Interviewer: The target is a CBM-cenC domain-containing protein from Didymellaceae, possibly just one domain of it: MKFSCTLALLGATTVIAAPSTLRRQSGTTNVVENGSFEDGATGWTLDGGAQVLSNDESNHWNFKAPEGTHFGLLTWSNQNATTSTLSTPVGGLTVTGHTLSYDWSYLVSSTGRGPPNVQCTLKTTLYSGFTVQSWTRRASAGGKGHVSETFDANTSGGTVAINFECTGDAGTAVVNAGVAIDNVEYTGTVA

The starting design is a 65-residue minibinder: MEIDVTEAEFDALAEYAEENGGYYEYIADFDGDIYYRINFYDPDEDTYDPVKVYVKGSPTRRRRR

A model of the two together, with the target as the first chain:
Amino acid sequence: MKFSCTLALLGATTVIAAPSTLRRQSGTTNVVENGSFEDGATGWTLDGGAQVLSNDESNHWNFKAPEGTHFGLLTWSNQNATTSTLSTPVGGLTVTGHTLSYDWSYLVSSTGRGPPNVQCTLKTTLYSGFTVQSWTRRASAGGKGHVSETFDANTSGGTVAINFECTGDAGTAVVNAGVAIDNVEYTGTVA
Amino acid sequence: MEIDVTEAEFDALAEYAEENGGYYEYIADFDGDIYYRINFYDPDEDTYDPVKVYVKGSPTRRRRR
């Protein structure tokens, strides 16, 4: 069973009984309900090469979910050059004290002897003109990590968009770059 | 399956794969490994049999134990 902010509000099932009223004054709430992707693409908009996959579905990079059985996938290929975006609305928060976090894994394959002359950018925005976090990596710099950014949004919410795209000249190589995304959380104080 | 080879061994395996309907790819993995995947064509199954290949003198593979 997946727990959500709504479920936490409805059922503090592990609360300490004696101070029954103190637990309901929690300071922050995660407003991304399906950040683990365990409910498939529910709540997410998928654009370009974006997908939500299970561990039972094959993918070019053999990504697996770091937790559970599902993950978001952002893809790029030099053959179609389409950017990929996973996005979800967030809202109902005060305008300060927002935290965005997620796990990412980045892998590039390329035909030929490589590395291809390609670099890729993973960029997270709250709305147009507001970049929460980004990185750019060469095709040879495969890796994994964790985003955790705390900021003041100056708004009660917006659309969190995680975008992936690559640039460069791969010559005759076929380049397939991918980023697996999991455990997306967006927290703040309920307005 | 994974193997460790010299550059000359890699060249021979990659050439054999390509001459027989296969192909190979450079891989920059999320663990920080850099290696090749040689996809040997199996005409009986009309599929590819991948072999993960580390080439001696290439960037370091991460420890696997």

How does it sit?

Designer: All structures and outcomes here are computed, not measured. The binder's second strand pairs with a target strand, Tyr26 and Ala28 making backbone hydrogen bonds to the target's Ser110 and Val108. At one end, the binder's Phe10, Asp11, Tyr24 and Tyr36 surround the target's Arg113. At the other, the binder's Asp31 forms a salt bridge with the target's Lys144. Each design is compared with the template, the best one so far.

Interviewer: What about swapping phenylalanine 10 to aspartate and tyrosine 36 to glutamate?

Designer: The calculation strongly disfavors the pair, and finds no reliable bound arrangement. Both rings lay against the target's Arg113. Acids could match its charge but offer no flat face, which may matter, though neither swap is isolated.

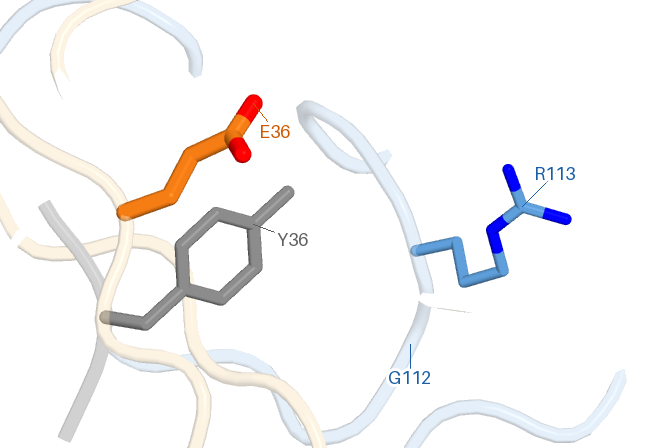
Tyrosine 36 to glutamate near Gly112 and Arg113, with the old side chain gray, the new orange and the target's residues blue. Dashes in these pictures mark polar contacts in a single prediction; only those that persist from model to model count as bonds in the text.

Interviewer: And phenylalanine 10 to tryptophan alone?

Designer: Also strongly disfavored, with no convincing placement. The larger ring may not fit between the binder's first helix and the target's Arg113.

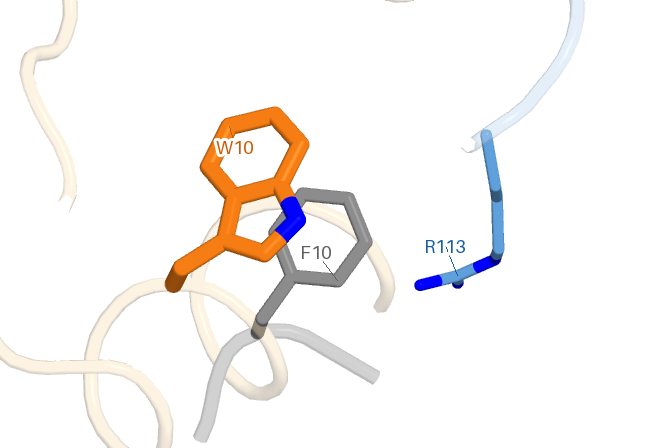
Phenylalanine 10 to tryptophan beside the target's Arg113.

Interviewer: How does alanine 28 to valine fare?

Designer: It is heavily disfavored, and the docking becomes uncertain. Ala28 bonds to the target's Val108 backbone while resting on Ser140, so I suspect there is little room for more than a methyl group.

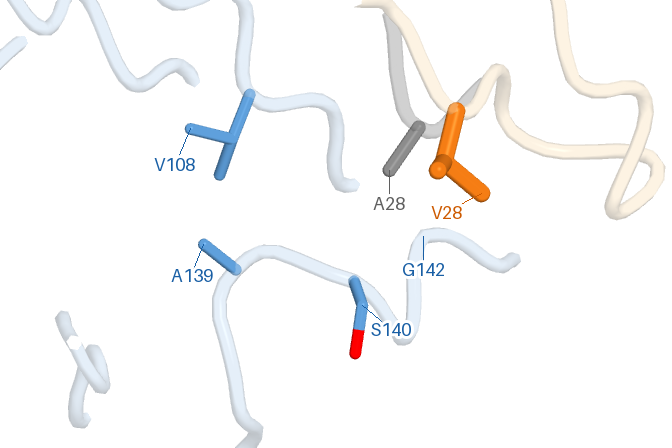
Alanine 28 to valine near the target's Val108 and Ser140.

Interviewer: Alanine 28 to leucine, with phenylalanine 30 to tryptophan?

Designer: The calculation disfavors that by a wide margin. Leu28 keeps the backbone bond and adds packing on the target's Val108, while Trp30, in the following loop, trades the target's Ser105 for Lys144. The binder's Asp31 loses its salt bridge, and Tyr26 leaves the target's Arg113. Either bulky replacement could be responsible.

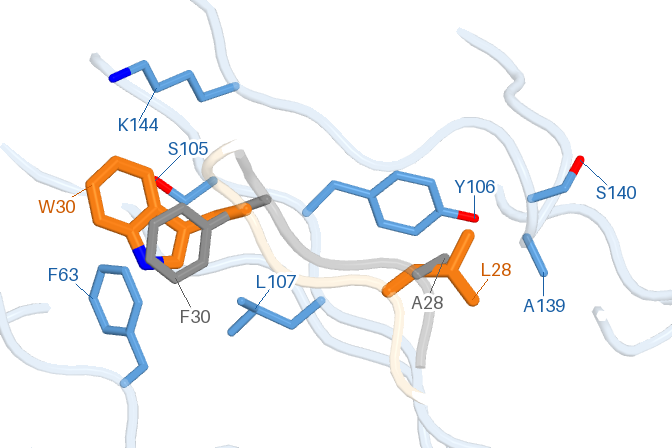
Phenylalanine 30 to tryptophan and alanine 28 to leucine by the target's Phe63, Leu107 and Ser140.

Interviewer: Isoleucine 27 to leucine, plus aspartate 31 to glutamate?

Designer: Strongly disfavored, leaving no dependable model of the complex. Ile27 lay on the target's Ser109, and Asp31 paired with Lys144. Both swaps preserve chemistry, so shape or reach may matter at one or both positions.

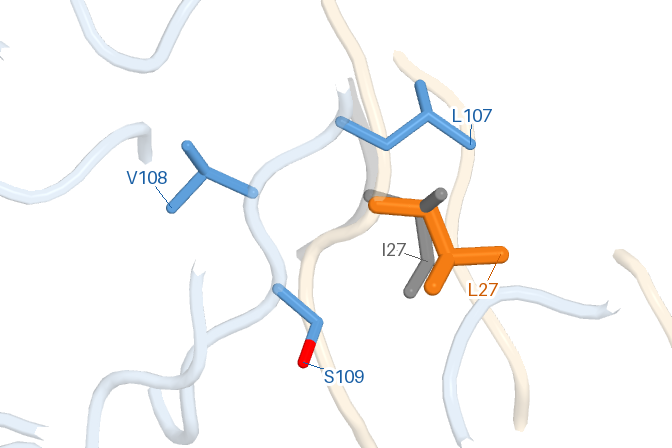
Isoleucine 27 to leucine along the target's Leu107, Val108 and Ser109.

Interviewer: What does alanine 28 to arginine do?

Designer: It is sharply disfavored, and the binder has no clear seat. A long, charged side chain probably cannot fit where alanine meets the target's Ser140.

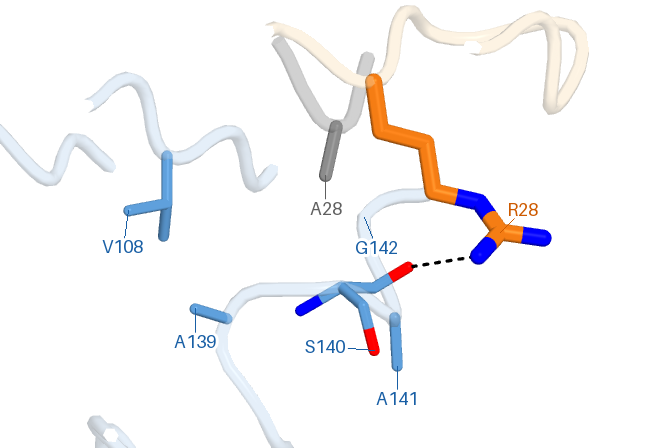
Alanine 28 to arginine near the target's Val108, Ser140 and Ala141.

Interviewer: Phenylalanine 30 to proline?

Designer: This is favored by the calculation and becomes the template. Pro30 gives up the target's Phe63, keeps Ser105 and Leu107, and gains Lys144. Shedding the aromatic ring may let this loop settle closer.

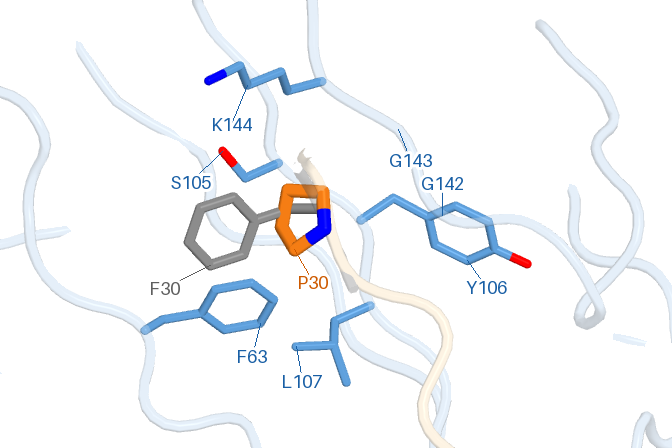
Phenylalanine 30 to proline among the target's Phe63, Ser105, Leu107 and Lys144.

Interviewer: Tyrosine 26 to histidine, together with arginine 37 to histidine?

Designer: The calculation rates it about level, so the template stays. His26 keeps the backbone bond to the target's Ser110 but loses Gly112, Pro116 and Ser140. His37 drops the arginine's hydrogen bonds to the target's His60. A new salt bridge from the binder's Glu7 to Arg113 may compensate.

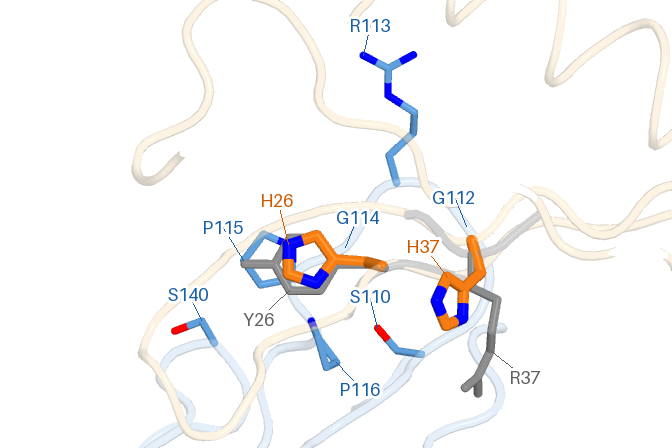
Tyrosine 26 to histidine and arginine 37 to histidine, with the target's Ser110, Arg113 and Pro115.

Interviewer: And tyrosine 26 to phenylalanine?

Designer: Neither favored nor disfavored. Without the hydroxyl, the hydrogen bond to the target's Ser140 goes, as do contacts with Gly112 and Arg113, but the ring still covers Gly114, Pro115 and Pro116. The hydroxyl seems dispensable.

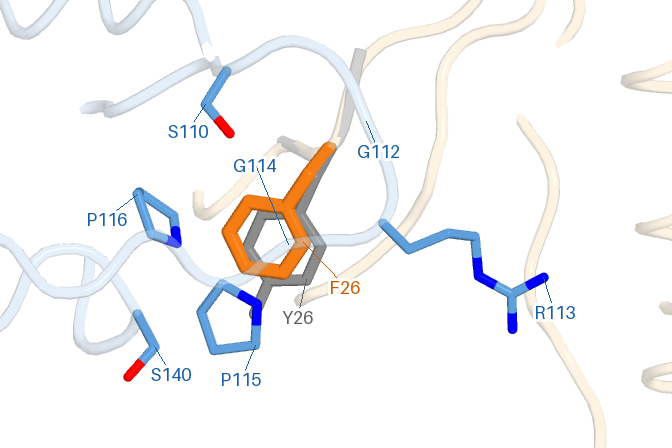
Tyrosine 26 to phenylalanine by the target's Pro115, Pro116 and Ser140.

Interviewer: Tyrosine 26 to tryptophan?

Designer: The calculation favors it, and it joins Pro30 in the template. Trp26 loses the hydrogen bonds to the target's Gly112 and Ser140, yet spans Arg113 through Pro116 and packs against Ala139 and Ser140. Prolines stack well with aromatic rings, and the broader ring plausibly fills this space better.

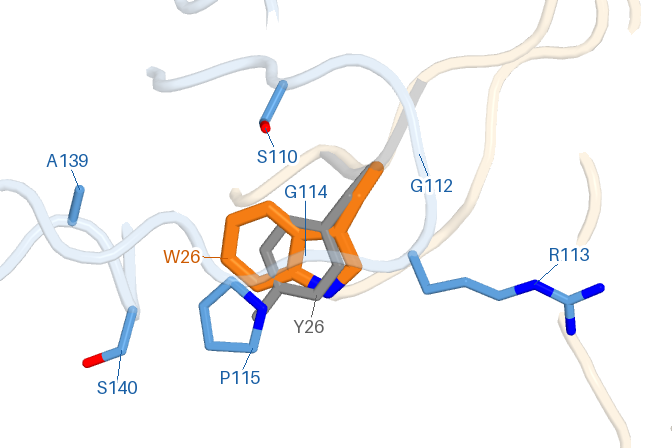
Tyrosine 26 to tryptophan near the target's Pro115, Ala139 and Ser140.

Interviewer: What happens with aspartate 11 to glutamine?

Designer: The outcome is essentially unchanged. The salt bridge to the target's Arg113 shrinks to a glancing contact, but the binder's Glu7 forms one instead and Tyr36 adds a hydrogen bond. That arginine's partners appear able to substitute for each other.

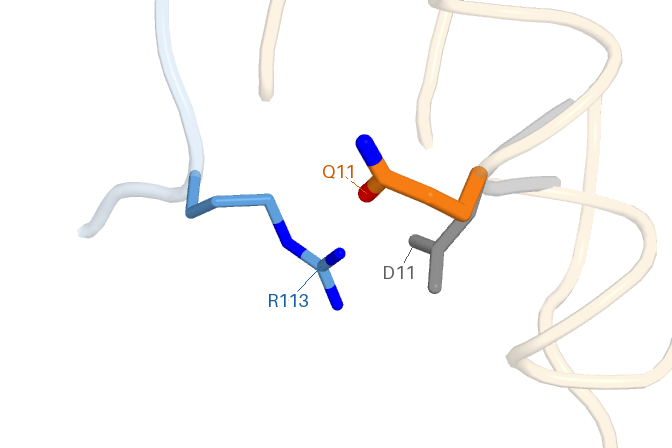
Aspartate 11 to glutamine beside the target's Arg113.

Interviewer: Glutamate 7 to tryptophan, with alanine 28 to phenylalanine?

Designer: The calculation strongly disfavors this design. Position 7 has no lasting target contact before or after. Phe28 reaches the target's Pro115 and Pro116, and the binder's Trp26 loses both. That suggests competition for one space, although Trp7 may contribute.

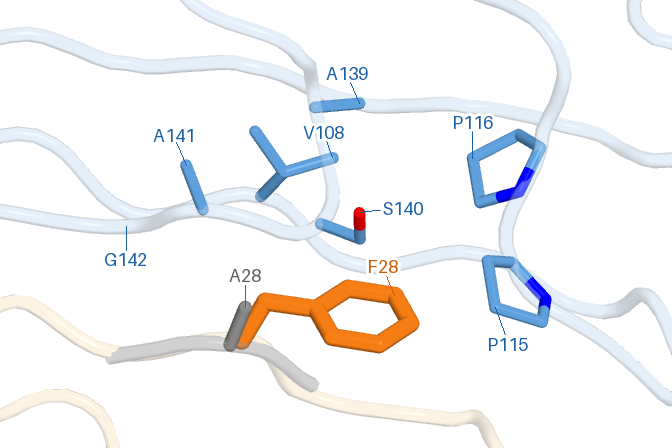
Alanine 28 to phenylalanine near the target's Val108, Pro115 and Pro116.

Interviewer: Aspartate 29 to tryptophan and tyrosine 36 to aspartate?

Designer: A draw, so neither is kept. Trp29 adds the target's Trp61 to its Leu107 contact, and Asp36 replaces the tyrosine's packing and hydrogen bond with a salt bridge to Arg113. Meanwhile the binder's Pro30 and Asp31 let go of Lys144. Gains and losses may cancel.

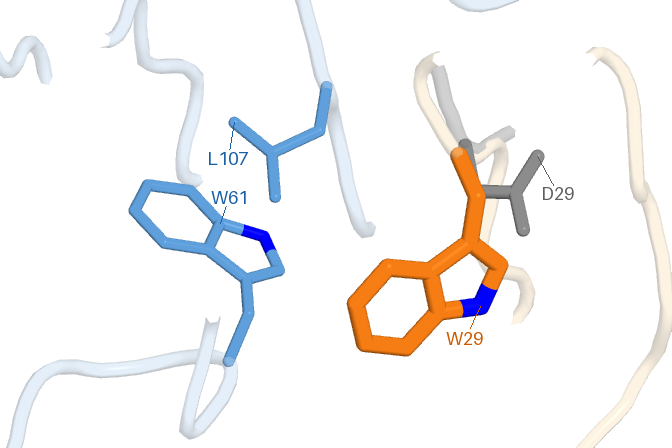
Aspartate 29 to tryptophan by the target's Trp61 and Leu107.

Interviewer: Glutamate 25 to leucine, with proline 59 to aspartate?

Designer: The pair is favored, and both enter the template. Leu25 loses the hydrogen bond to the target's His60 but stays on Thr111. Asp59, in a binder loop, touches the target's Pro115, where proline had no stable contact. The binder's Asp29 also gains a backbone bond to Gly143, possibly extending the strand pairing. The credit can't be divided between the swaps.

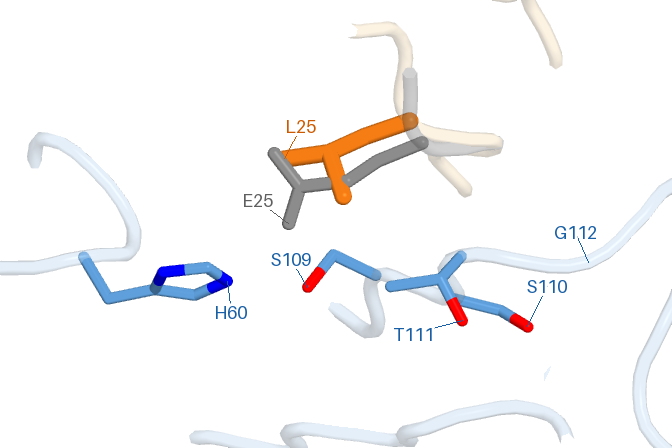
Glutamate 25 to leucine near the target's His60 and Thr111.

Interviewer: Proline 30 to glutamate?

Designer: The calculation has no real preference, and proline stays. Glu30 keeps the target's Ser105 and the backbone bond to Lys144, losing Leu107, while the binder's Asp29 loses its bond to Gly143. Proline's rigidity therefore seems inessential here.

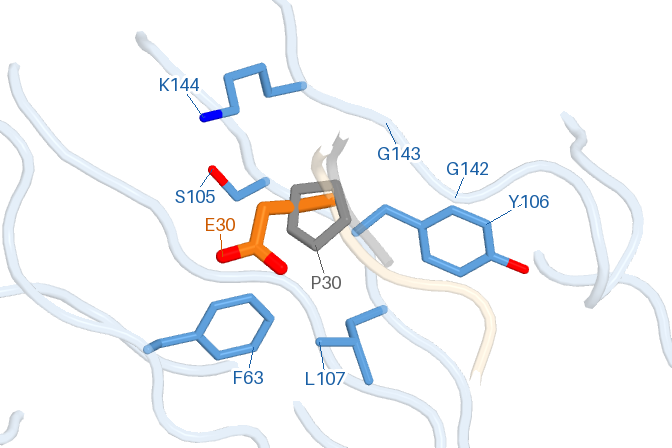
Proline 30 to glutamate by the target's Ser105, Leu107 and Lys144.

Interviewer: What about alanine 28 to valine on this template?

Designer: It is disfavored, though less severely than before. Val28 keeps its contacts and adds packing on the target's Val108, but the backbone bond to Gly143 shifts from the binder's Asp29 to Pro30. The extra bulk may nudge the strand out of place.

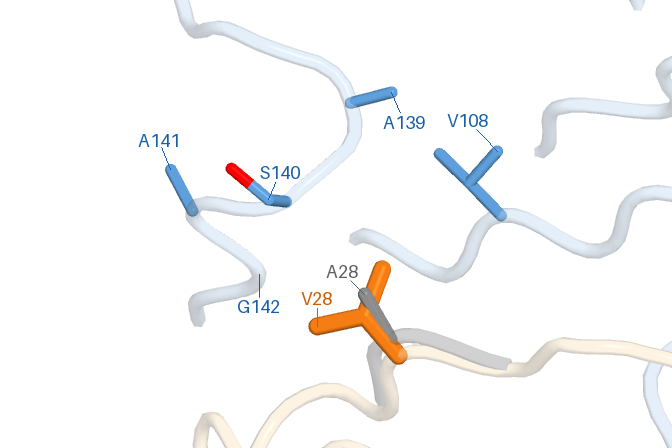
Alanine 28 to valine near the target's Val108, Ser140 and Gly142.

Interviewer: Phenylalanine 10 to valine?

Designer: The calculation disfavors it. Valine no longer holds the target's Arg113, presumably being too short, and a new hydrogen bond from the binder's Tyr24 to Thr111 doesn't make up the difference.

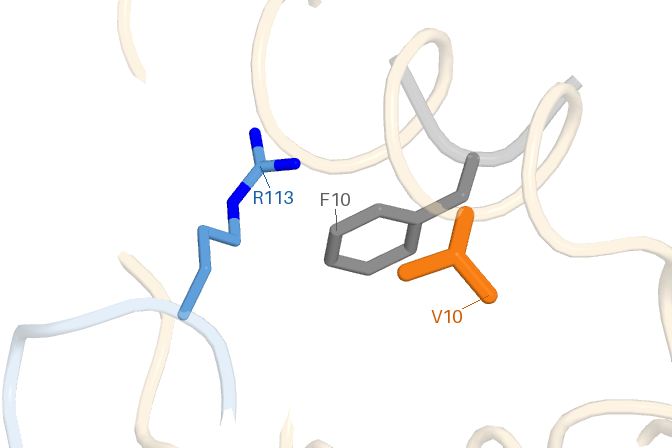
Phenylalanine 10 to valine beside the target's Arg113.

Interviewer: And phenylalanine 10 to glutamine?

Designer: Disfavored too. Despite its length, glutamine also loses the target's Arg113. The binder's Tyr24 gains contacts with Thr111 and Gly112, but Tyr36 loses its hydrogen bond to Gly114. The arginine seems to want a ring of phenylalanine's size.

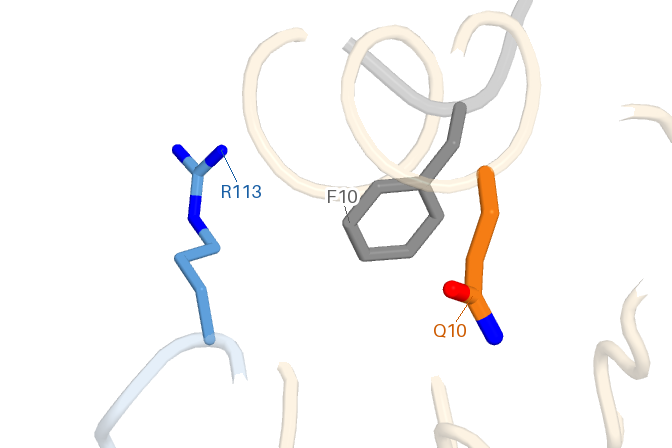
Phenylalanine 10 to glutamine beside the target's Arg113.

Interviewer: Which design is best overall?

Designer: The one carrying Leu25, Trp26, Pro30 and Asp59. The calculation strongly favors it over the start and models its interface with confidence: MEIDVTEAEFDALAEYAEENGGYYLWIADPDGDIYYRINFYDPDEDTYDPVKVYVKGSDTRRRRR

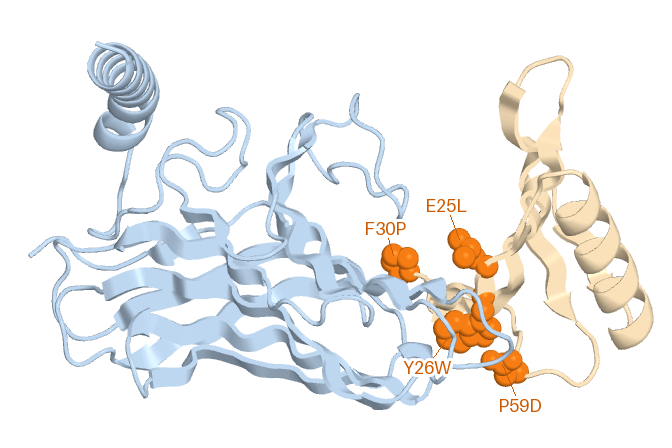
The final complex, with the target pale blue, the binder pale orange and the changed side chains as orange spheres.

Interviewer: So what does this target want from a binder?

Designer: The predictions favor a strand that pairs with the target's Val108 and Ser110 and continues to Gly143 and Lys144. On the binder, they favor tryptophan at 26 over the target's prolines, alanine at 28, and proline or glutamate rather than phenylalanine at 30. Leu25 and Asp59 are supported as a pair. Against the target's Arg113, they favor phenylalanine at 10 with an acid nearby, whose position can vary. Avoid enlarging 28, replacing Phe10, or changing Ile27 and Asp31 together.